The starting design is a 64-residue minibinder with three helices, set against a non-specific lipid-transfer protein from Dioscorea cayennensis subsp. rotundata.

Target: MKTNIVTTKTTICTLLLLLLFSTSLHLSSAAATVTCNTITTEAAPCLGFITGKVPRPPAACCTGLKQIVKSGTTVTARRAICQCMKNAIKEFPGVKEKFLSQLPKACHVSVSFPISSHTNCNKVH

Starting binder: SNEKERELKRMLSTAQSEFKEFKRIHGDKEAERETRREILQYFKEKFGLDESAMDQLAFVLKAA

Predicted starting complex, target first:
């Protein structure tokens, strides 16, 4: 029998509300970090395009993609970004490889590796 | 660039970080799925997120 999930859910909802309020006050002072959470948050606006729901990437998608590319300052960073994107693509059904492959051109962004669920991230330079 | 997109990004980032911490503490896949569904429902009801914003939230929670 599961532990009291109702109590846990209430606690999580309260913390999320408090954190949303607190992060509005503190976001301007936080240093940007490159993590998989950051990569997936920046790429999230691209979902409508890469699932085929909209015909072009929204501005927020292309801005996010540019920030992702900008954060890839070293070979190690670029390989980590590659792996984060590959894992996220595999976890989200409905993403189409044909729309992924179109994304860099549609956003006018140069990427150092193919955006795909099949990219060998260890060969990214 | 518009304020609504920046607020959505902040909301997604916060929700993802908190859900990642929940998964680290509890580790039960069934509780994880149930909590993800409830977070999605809570945000839809409280913030009136449209289908696109809900898909983005589902994406960052699944990727967390």
């Amino acid at each position: 029998m599961k532990t009291n999930i109702v109590t846990t859910k209430t606690t999580i909802c309260t913390l999320l509300l408090l954190l949303l309020f607190s992060t509005s006050l503190h976001l301007s002072s936080a240093a940007a970090t490159v993590t998989c959470n950051t990569i997936t948050t920046e790429a999230a606006p691209c979902l409508g395009f890469i699932t085929g729901k909209v015909p072009r990437p929204p501005a927020a998608c292309c801005t996010g993609l540019k920030q992702i590319v900008k954060s890839g300052t070293t070979v190690t960073a670029r390989r980590a970004i590659c792996q984060c994107m590959k894992n996220a693509i595999k976890e989200f059904p409905g993403v189409k490889e044909k729309f992924l492959s179109q994304l860099p051109k549609a956003c006018h962004v140069s990427v150092s590796f193919p955006i795909s669920s099949h990219t060998n991230c260890n060969k990214v330079h | 660039s518009n304020e609504k997109e920046r607020e959505l990004k902040r909301m997604l980032s916060t929700a993802q970080s908190e859900f990642k911490e929940f998964k680290r503490i509890h580790g039960d896949k069934e509780a994880e799925r149930e909590t993800r569904r409830e977070i999605l429902q809570y945000f839809k009801e409280k913030f009136g997120l449209d289908e696109s914003a809900m898909d983005q939230l589902a994406f960052v929670l699944k990727a967390a």

Every structure here, and every gain, loss or lack of change, is a computed estimate rather than a measurement.

On binder helix 3, F59 lies among target T40, A44, L47, A88 and F92, and Q56 rests on target A44 and P45. Binder E51 and D55 form salt bridges with target K53. On helix 1, K9 pairs with target E42, and Q16 sits by target N37, T40 and T41. Other parts of helices 1 and 2 meet the target's leucine-rich N-terminal helix. Each trial makes swaps in the best binder so far, the incumbent.

What happens with F22K+D28Q+F59A? Predicted binding is greatly reduced, and the variant cannot be placed reliably. Binder F22 loses the ring that meets target I12, and F59 loses the ring that fills a largely nonpolar patch, while loop residue D28 has no lasting contact to lose. Stripping those rings is a likely cause, though the trial cannot apportion blame.

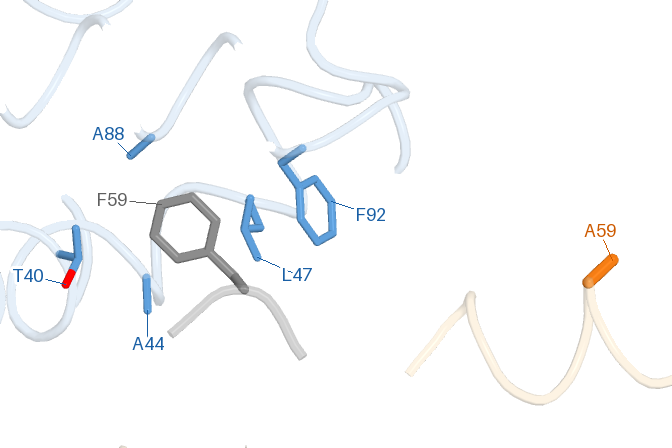
F59A overlaid on the earlier pose, with the old side chain gray, the new one orange, and target T40, A44, L47, A88 and F92 blue. Dashes in these pictures mark polar contacts in a single prediction; the text counts only contacts that most of the models share.

How does K20H+D55Y+A63S fare? It is expected to be a much weaker binder, with no dependable pose. In the incumbent, K20 grazes target N37, D55 pairs with target K53, and A63 rests on target T40. Tyrosine gives up the salt bridge's negative charge and serine makes a small packing residue polar, and either could contribute.

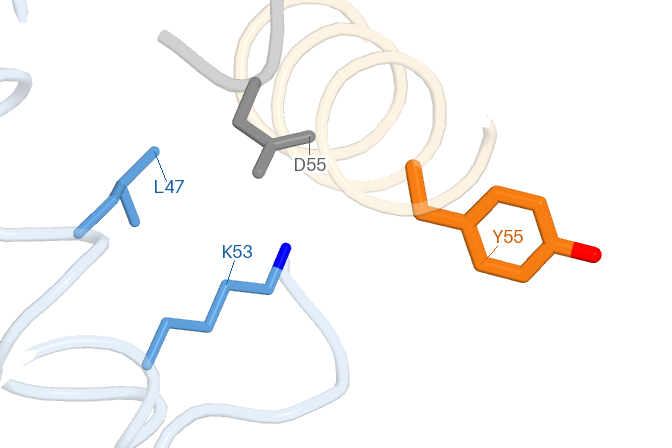
D55Y overlaid on the earlier pose, beside target L47 and K53.

What about Q16A alone? Predicted binding is improved, and this becomes the incumbent. Alanine gives up glutamine's hydrogen bonds to target T40 and T41, but stays against N37 and adds a backbone hydrogen bond to it. The binder shifts, bringing its E18, I39 and Y42 against target L18, L15 and L16, respectively. A smaller side chain may allow a better overall fit.

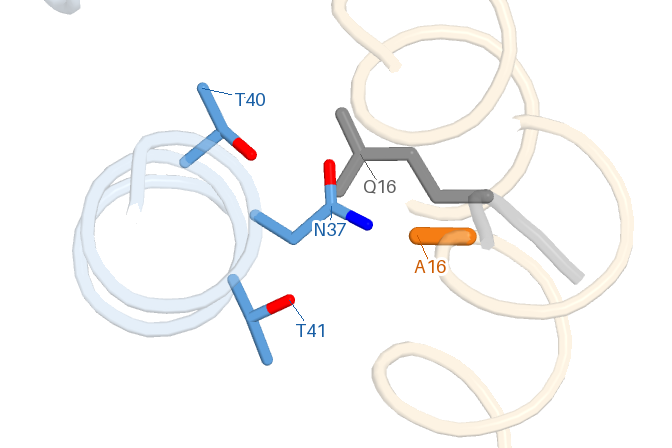
Q16A with target N37, T40 and T41.

Does T35V make a difference? The swap is computed to be strongly unfavorable. Binder T35, on helix 2, touches target I12, and with valine no trustworthy pose emerges. Exchanging a hydroxyl for a methyl would seem to suit that nonpolar neighbor, so the contact does not explain the result.

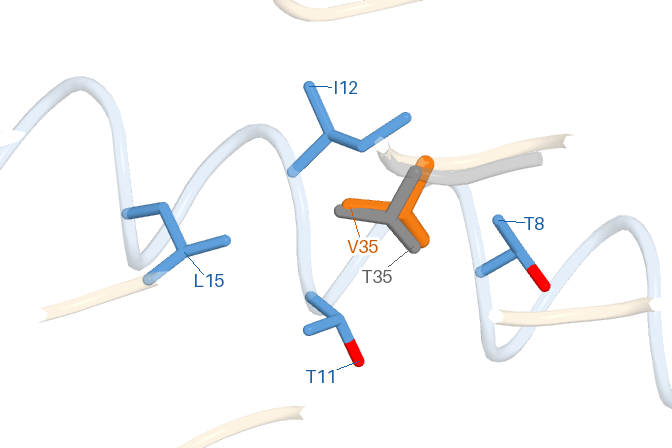
T35V with target T8, T11, I12 and L15.

Where does S17N lead? The variant is expected to be a stronger binder and takes over as incumbent. Serine on helix 1 only brushes target N37, whereas asparagine hydrogen-bonds to it in an adjusted pose. The longer side chain probably supplies the reach for one amide to meet another.

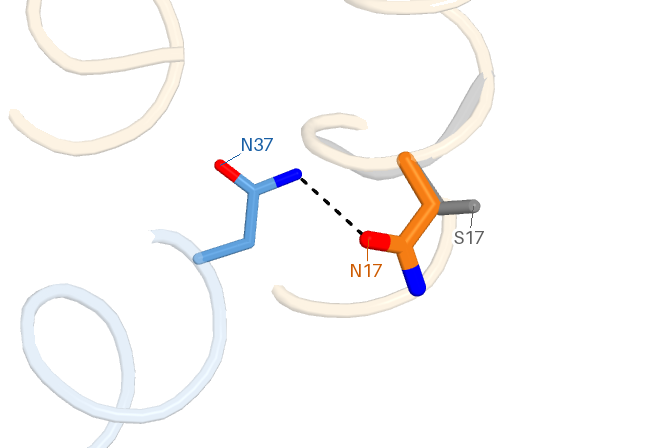
S17N beside target N37.

What follows from V60F? Predicted binding is sharply reduced, leaving the binder's placement uncertain. The valine, on helix 3, sits just at the surface formed by target T40, T41 and A44. There may be too little room for an aromatic ring.

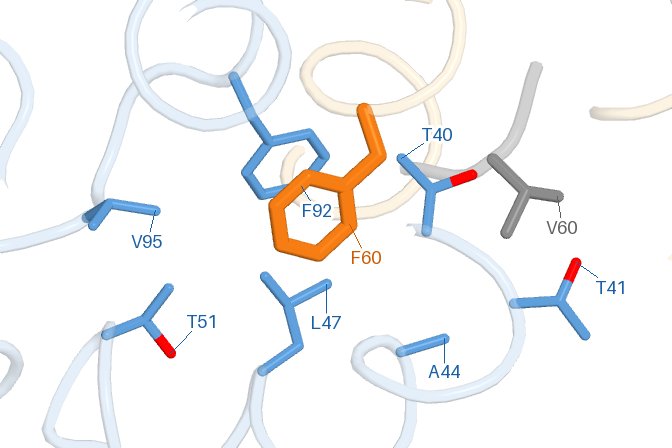
V60F overlaid on the earlier pose, with target residues including T40, T41, A44 and F92.

And Q56I? It is computed to be highly unfavorable, yielding no convincing pose. Binder Q56 lies across target A44 and P45. Although both are nonpolar, branched isoleucine may fit them poorly, or glutamine's polar tip may matter in a way the contacts do not show.

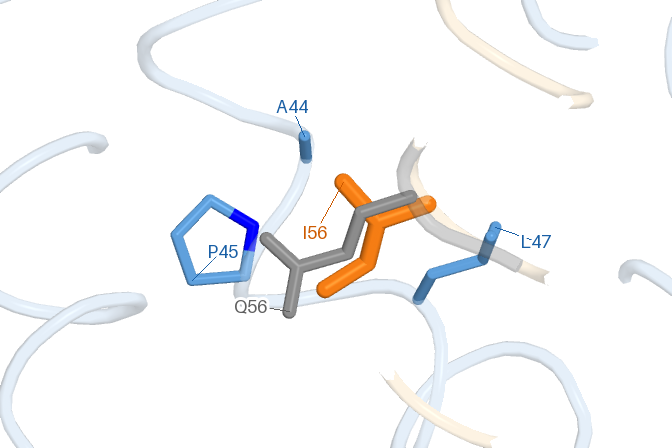
Q56I overlaid on the earlier pose, near target A44, P45 and L47.

What does K20S do? It is computed to be favorable and joins the incumbent. Lysine only skims target N37, while serine forms a hydrogen bond with it. A short hydroxyl side chain plausibly makes that bond more readily than a long, flexible one. Binder positions 16, 17 and 20 now converge on the same asparagine.

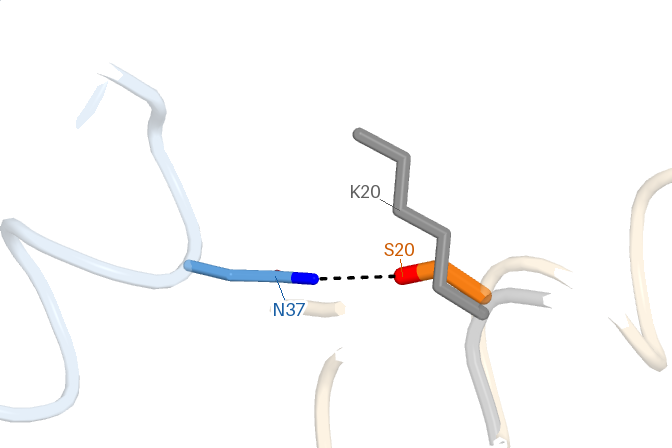
K20S beside target N37.

Does L40F change the picture? Predicted binding is essentially unchanged, so the incumbent stays. Neither side chain at this helix 2 position holds a target contact. The pose moves and binder E51 loses its salt bridge to target K53, apparently at little net cost.

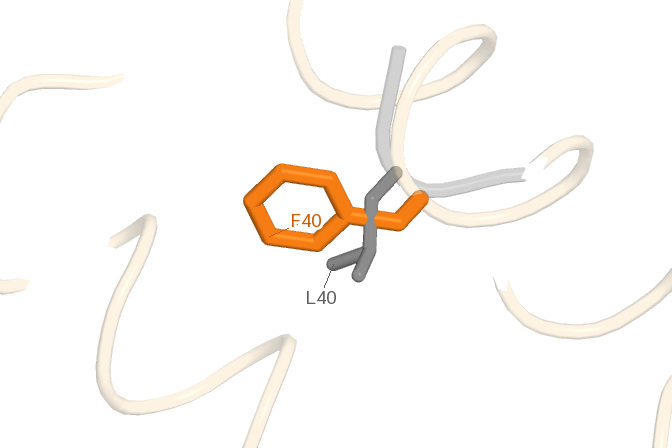
L40F, with no target residue near enough to draw.

What comes of the charge reversal E34K? The variant is expected to bind about as well and is not kept. Although the pose shifts, neither glutamate nor lysine engages the target consistently, which may be why the charge matters little.

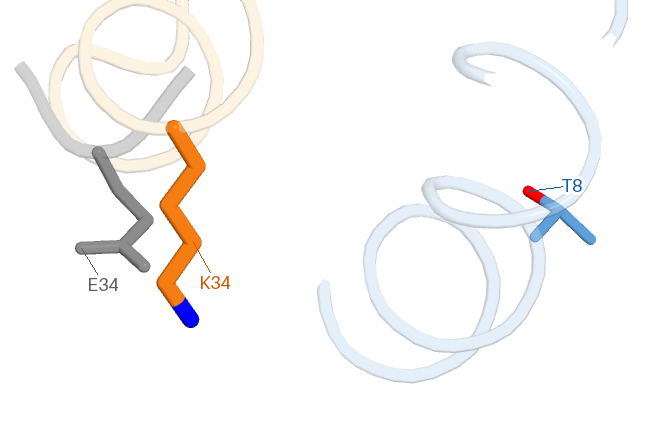
E34K near target T8.

How do N17D+V60I+K62R work together? Predicted binding is greatly reduced. Binder D17 still hydrogen-bonds to target N37. Position 60, by now resting on target T40, moves to T41 and A44, and position 62 trades a light touch on target E91 for packing against F92. As the binder shifts, its S13 meets target T41 and its E51 parts from target K53. The added charge at 17 or bulk at 60 could be responsible, but neither is isolated.

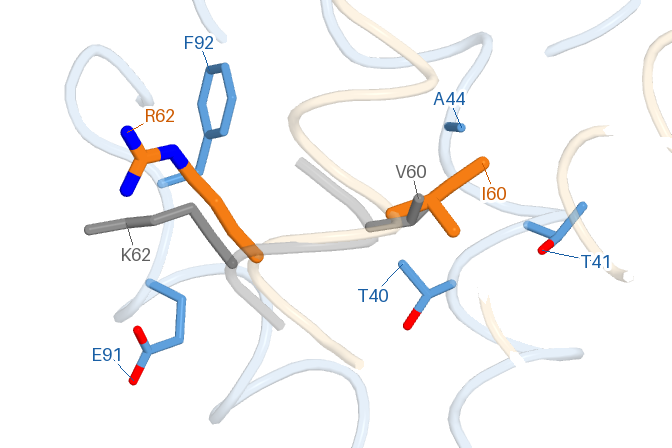
V60I+K62R with target T40, T41, A44, E91 and F92.

What is the effect of F19M? It is computed to be neutral, and the incumbent stands. Neither residue keeps contact with the target. Elsewhere, binder E18 gains packing on target L16 and binder E38 on target K9, so extra contacts need not improve a prediction.

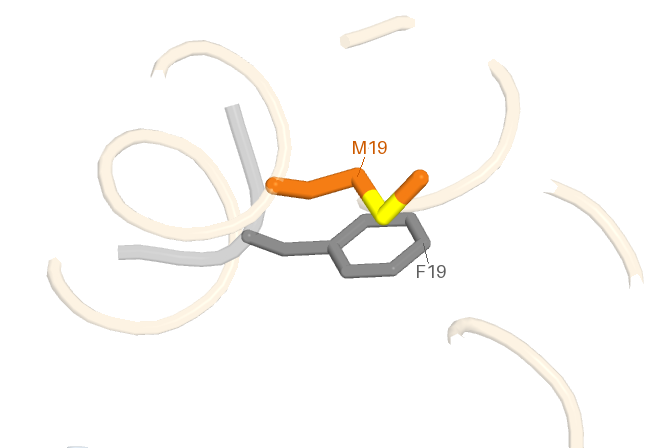
F19M, with no target residue within drawing range.

How does K62R behave on its own? Predicted binding is about the same, and lysine is retained. Arginine again reaches target F92 where lysine grazes E91, while the shifted binder loses the contact between its E5 and target A60. This suggests that the earlier triple's loss involves N17D, V60I or an effect of the combination.

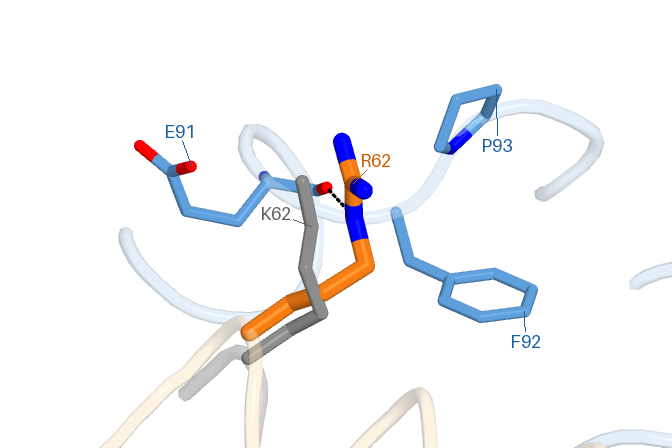
K62R with target E91, F92 and P93.

What should we expect from E5D+S52D+A58L? Predicted binding is improved, and all three swaps enter the incumbent. Binder position 5 stays against target A60, and position 52, previously free, just reaches target G48. Leucine at 58 packs against target F92, which alanine scarcely meets. That hydrophobic contact is an attractive explanation, but the credit belongs to the set.

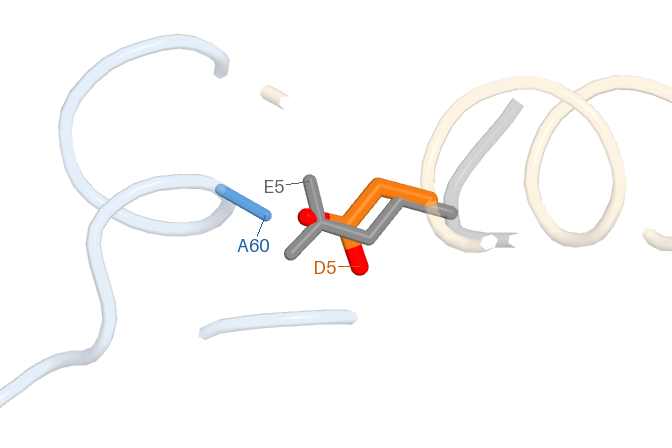
E5D beside target A60.

Where does S13F+Q56M+V60D leave us? This is expected to be a far weaker binder, without a credible pose. In the incumbent, S13 lightly touches target T41, Q56 covers target A44 and P45, and V60 leans on target T40. A crowded ring, a lost amide or a partly buried charge could each disturb the fit.

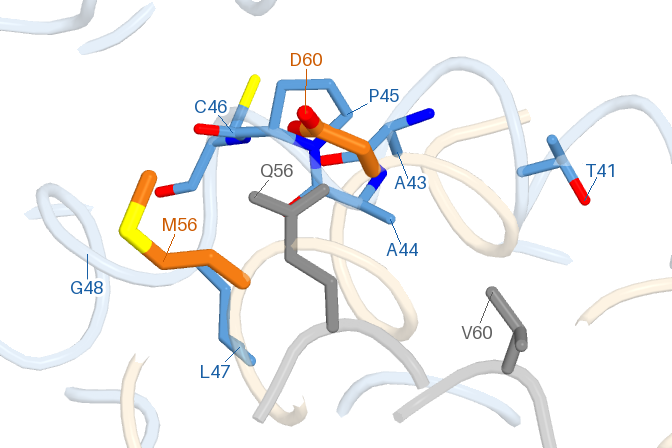
Q56M+V60D overlaid on the earlier pose, with target residues including T41, A44, P45 and L47.

Does F47Y matter? Predicted binding is effectively unchanged, and the swap is set aside. The pose moves, but neither ring at this helix 2 position settles against the target, so the added hydroxyl seems to have no partner there.

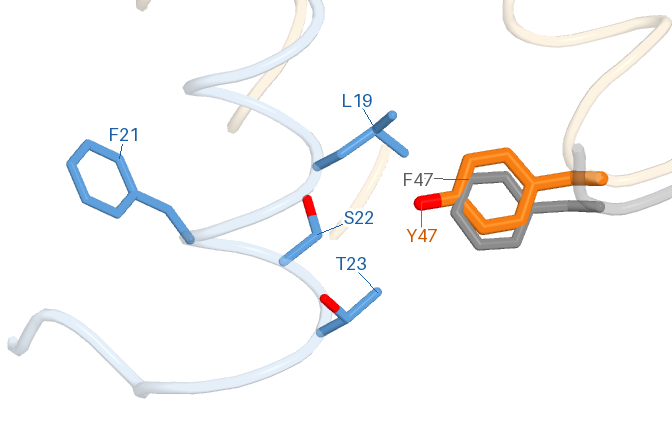
F47Y near target L19, F21, S22 and T23.

And R10K? It is computed to make little difference, so arginine stays. Binder R10 makes only glancing contact with target L25, and lysine keeps the charge while losing that touch. The contact probably contributes little.

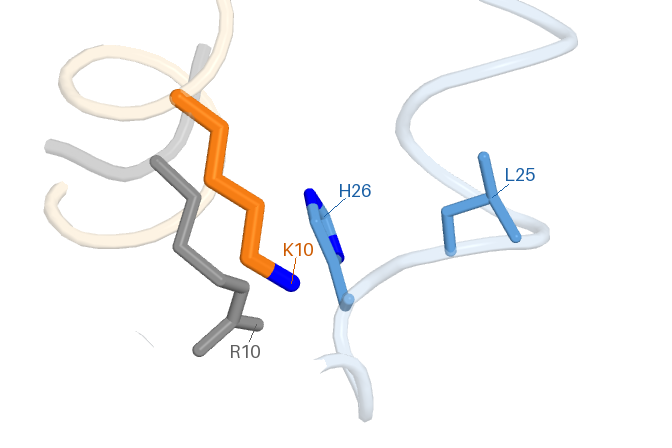
R10K near target L25 and H26.

How does N17S+Q56V+K62L turn out? The combination is computed to be strongly unfavorable. Serine loses the hydrogen bond to target N37, valine keeps target A44 but loses P45, and leucine adds target F92 to E91. The shifted binder gains contacts from S13, D55 and L58 to target N37, F92 and P93, respectively. However, it loses D5's packing on target A60, K9's salt bridge to target E42 and A16's backbone bond to target N37. The earlier single swaps make positions 17 and 56 reasonable suspects.

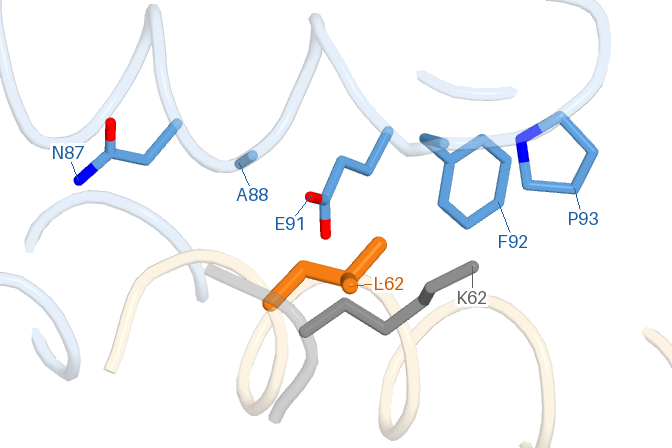
K62L with target N87, A88, E91, F92 and P93.

What happens with A16R+E34D+K62R? Predicted binding is reduced, and the incumbent holds. Binder R16 lies against target C36 and N37 without alanine's backbone bond. In the shifted pose, binder S20 also loses its bond to target N37, while binder S13 gains hydrogen bonding there. Position 34 loses a faint touch on target V6, and position 62 goes from packing on target E91 to bonding with its backbone and touching F92. Since K62R and another swap at 34 are neutral in an earlier incumbent, bulk at 16 is the likeliest cause.

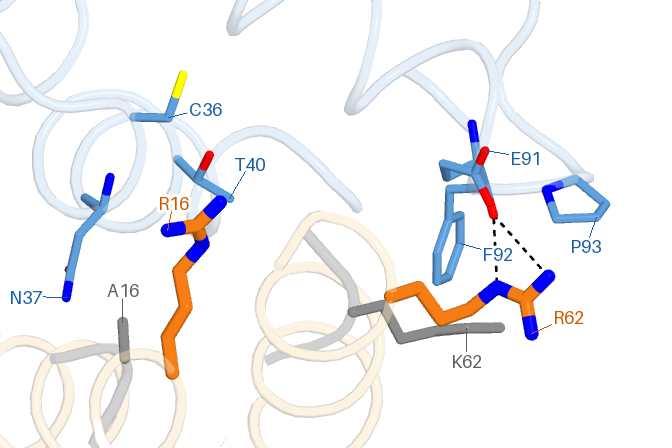
A16R+K62R with target C36, N37, T40, E91, F92 and P93.

The best design overall carries E5D+Q16A+S17N+K20S+S52D+A58L. It is expected to be a much stronger binder than the start, and its interface is modelled with confidence.

Final binder: SNEKDRELKRMLSTAANEFSEFKRIHGDKEAERETRREILQYFKEKFGLDEDAMDQLLFVLKAA

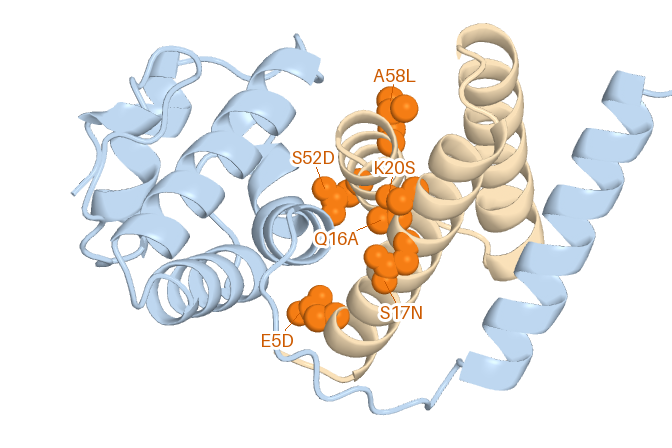
The whole final complex, with the target pale blue, the binder pale orange and side chains that differ from the start as orange spheres.

So what does this target want? Around target N37, the predictions favor compact side chains on binder helix 1: alanine at 16, with hydrogen-bonding asparagine at 17 and serine at 20. Each is supported by a single swap.

On helix 3, they favor keeping aromatic F59 in the patch around target A44, L47 and F92, glutamine at 56 over target A44 and P45, and small nonpolar V60 and A63 against target T40. Leucine at 58 extends the packing on target F92. The best design also pairs acidic E51 and D55 with target K53 and basic K9 with target E42, while its F22, E38 and Y42 meet the target's N-terminal helix. Of all these, only 56 and 60 are tested alone.

The predictions argue against bulk at binder 16 or 60, hydrophobic replacements at 56 and valine at 35. Less directly, they disfavor removing the rings at 22 and 59 or the charge at 55. The single swaps tried at 10, 19, 34, 40, 47 and 62, where contact is light or absent, leave predicted binding about where it is.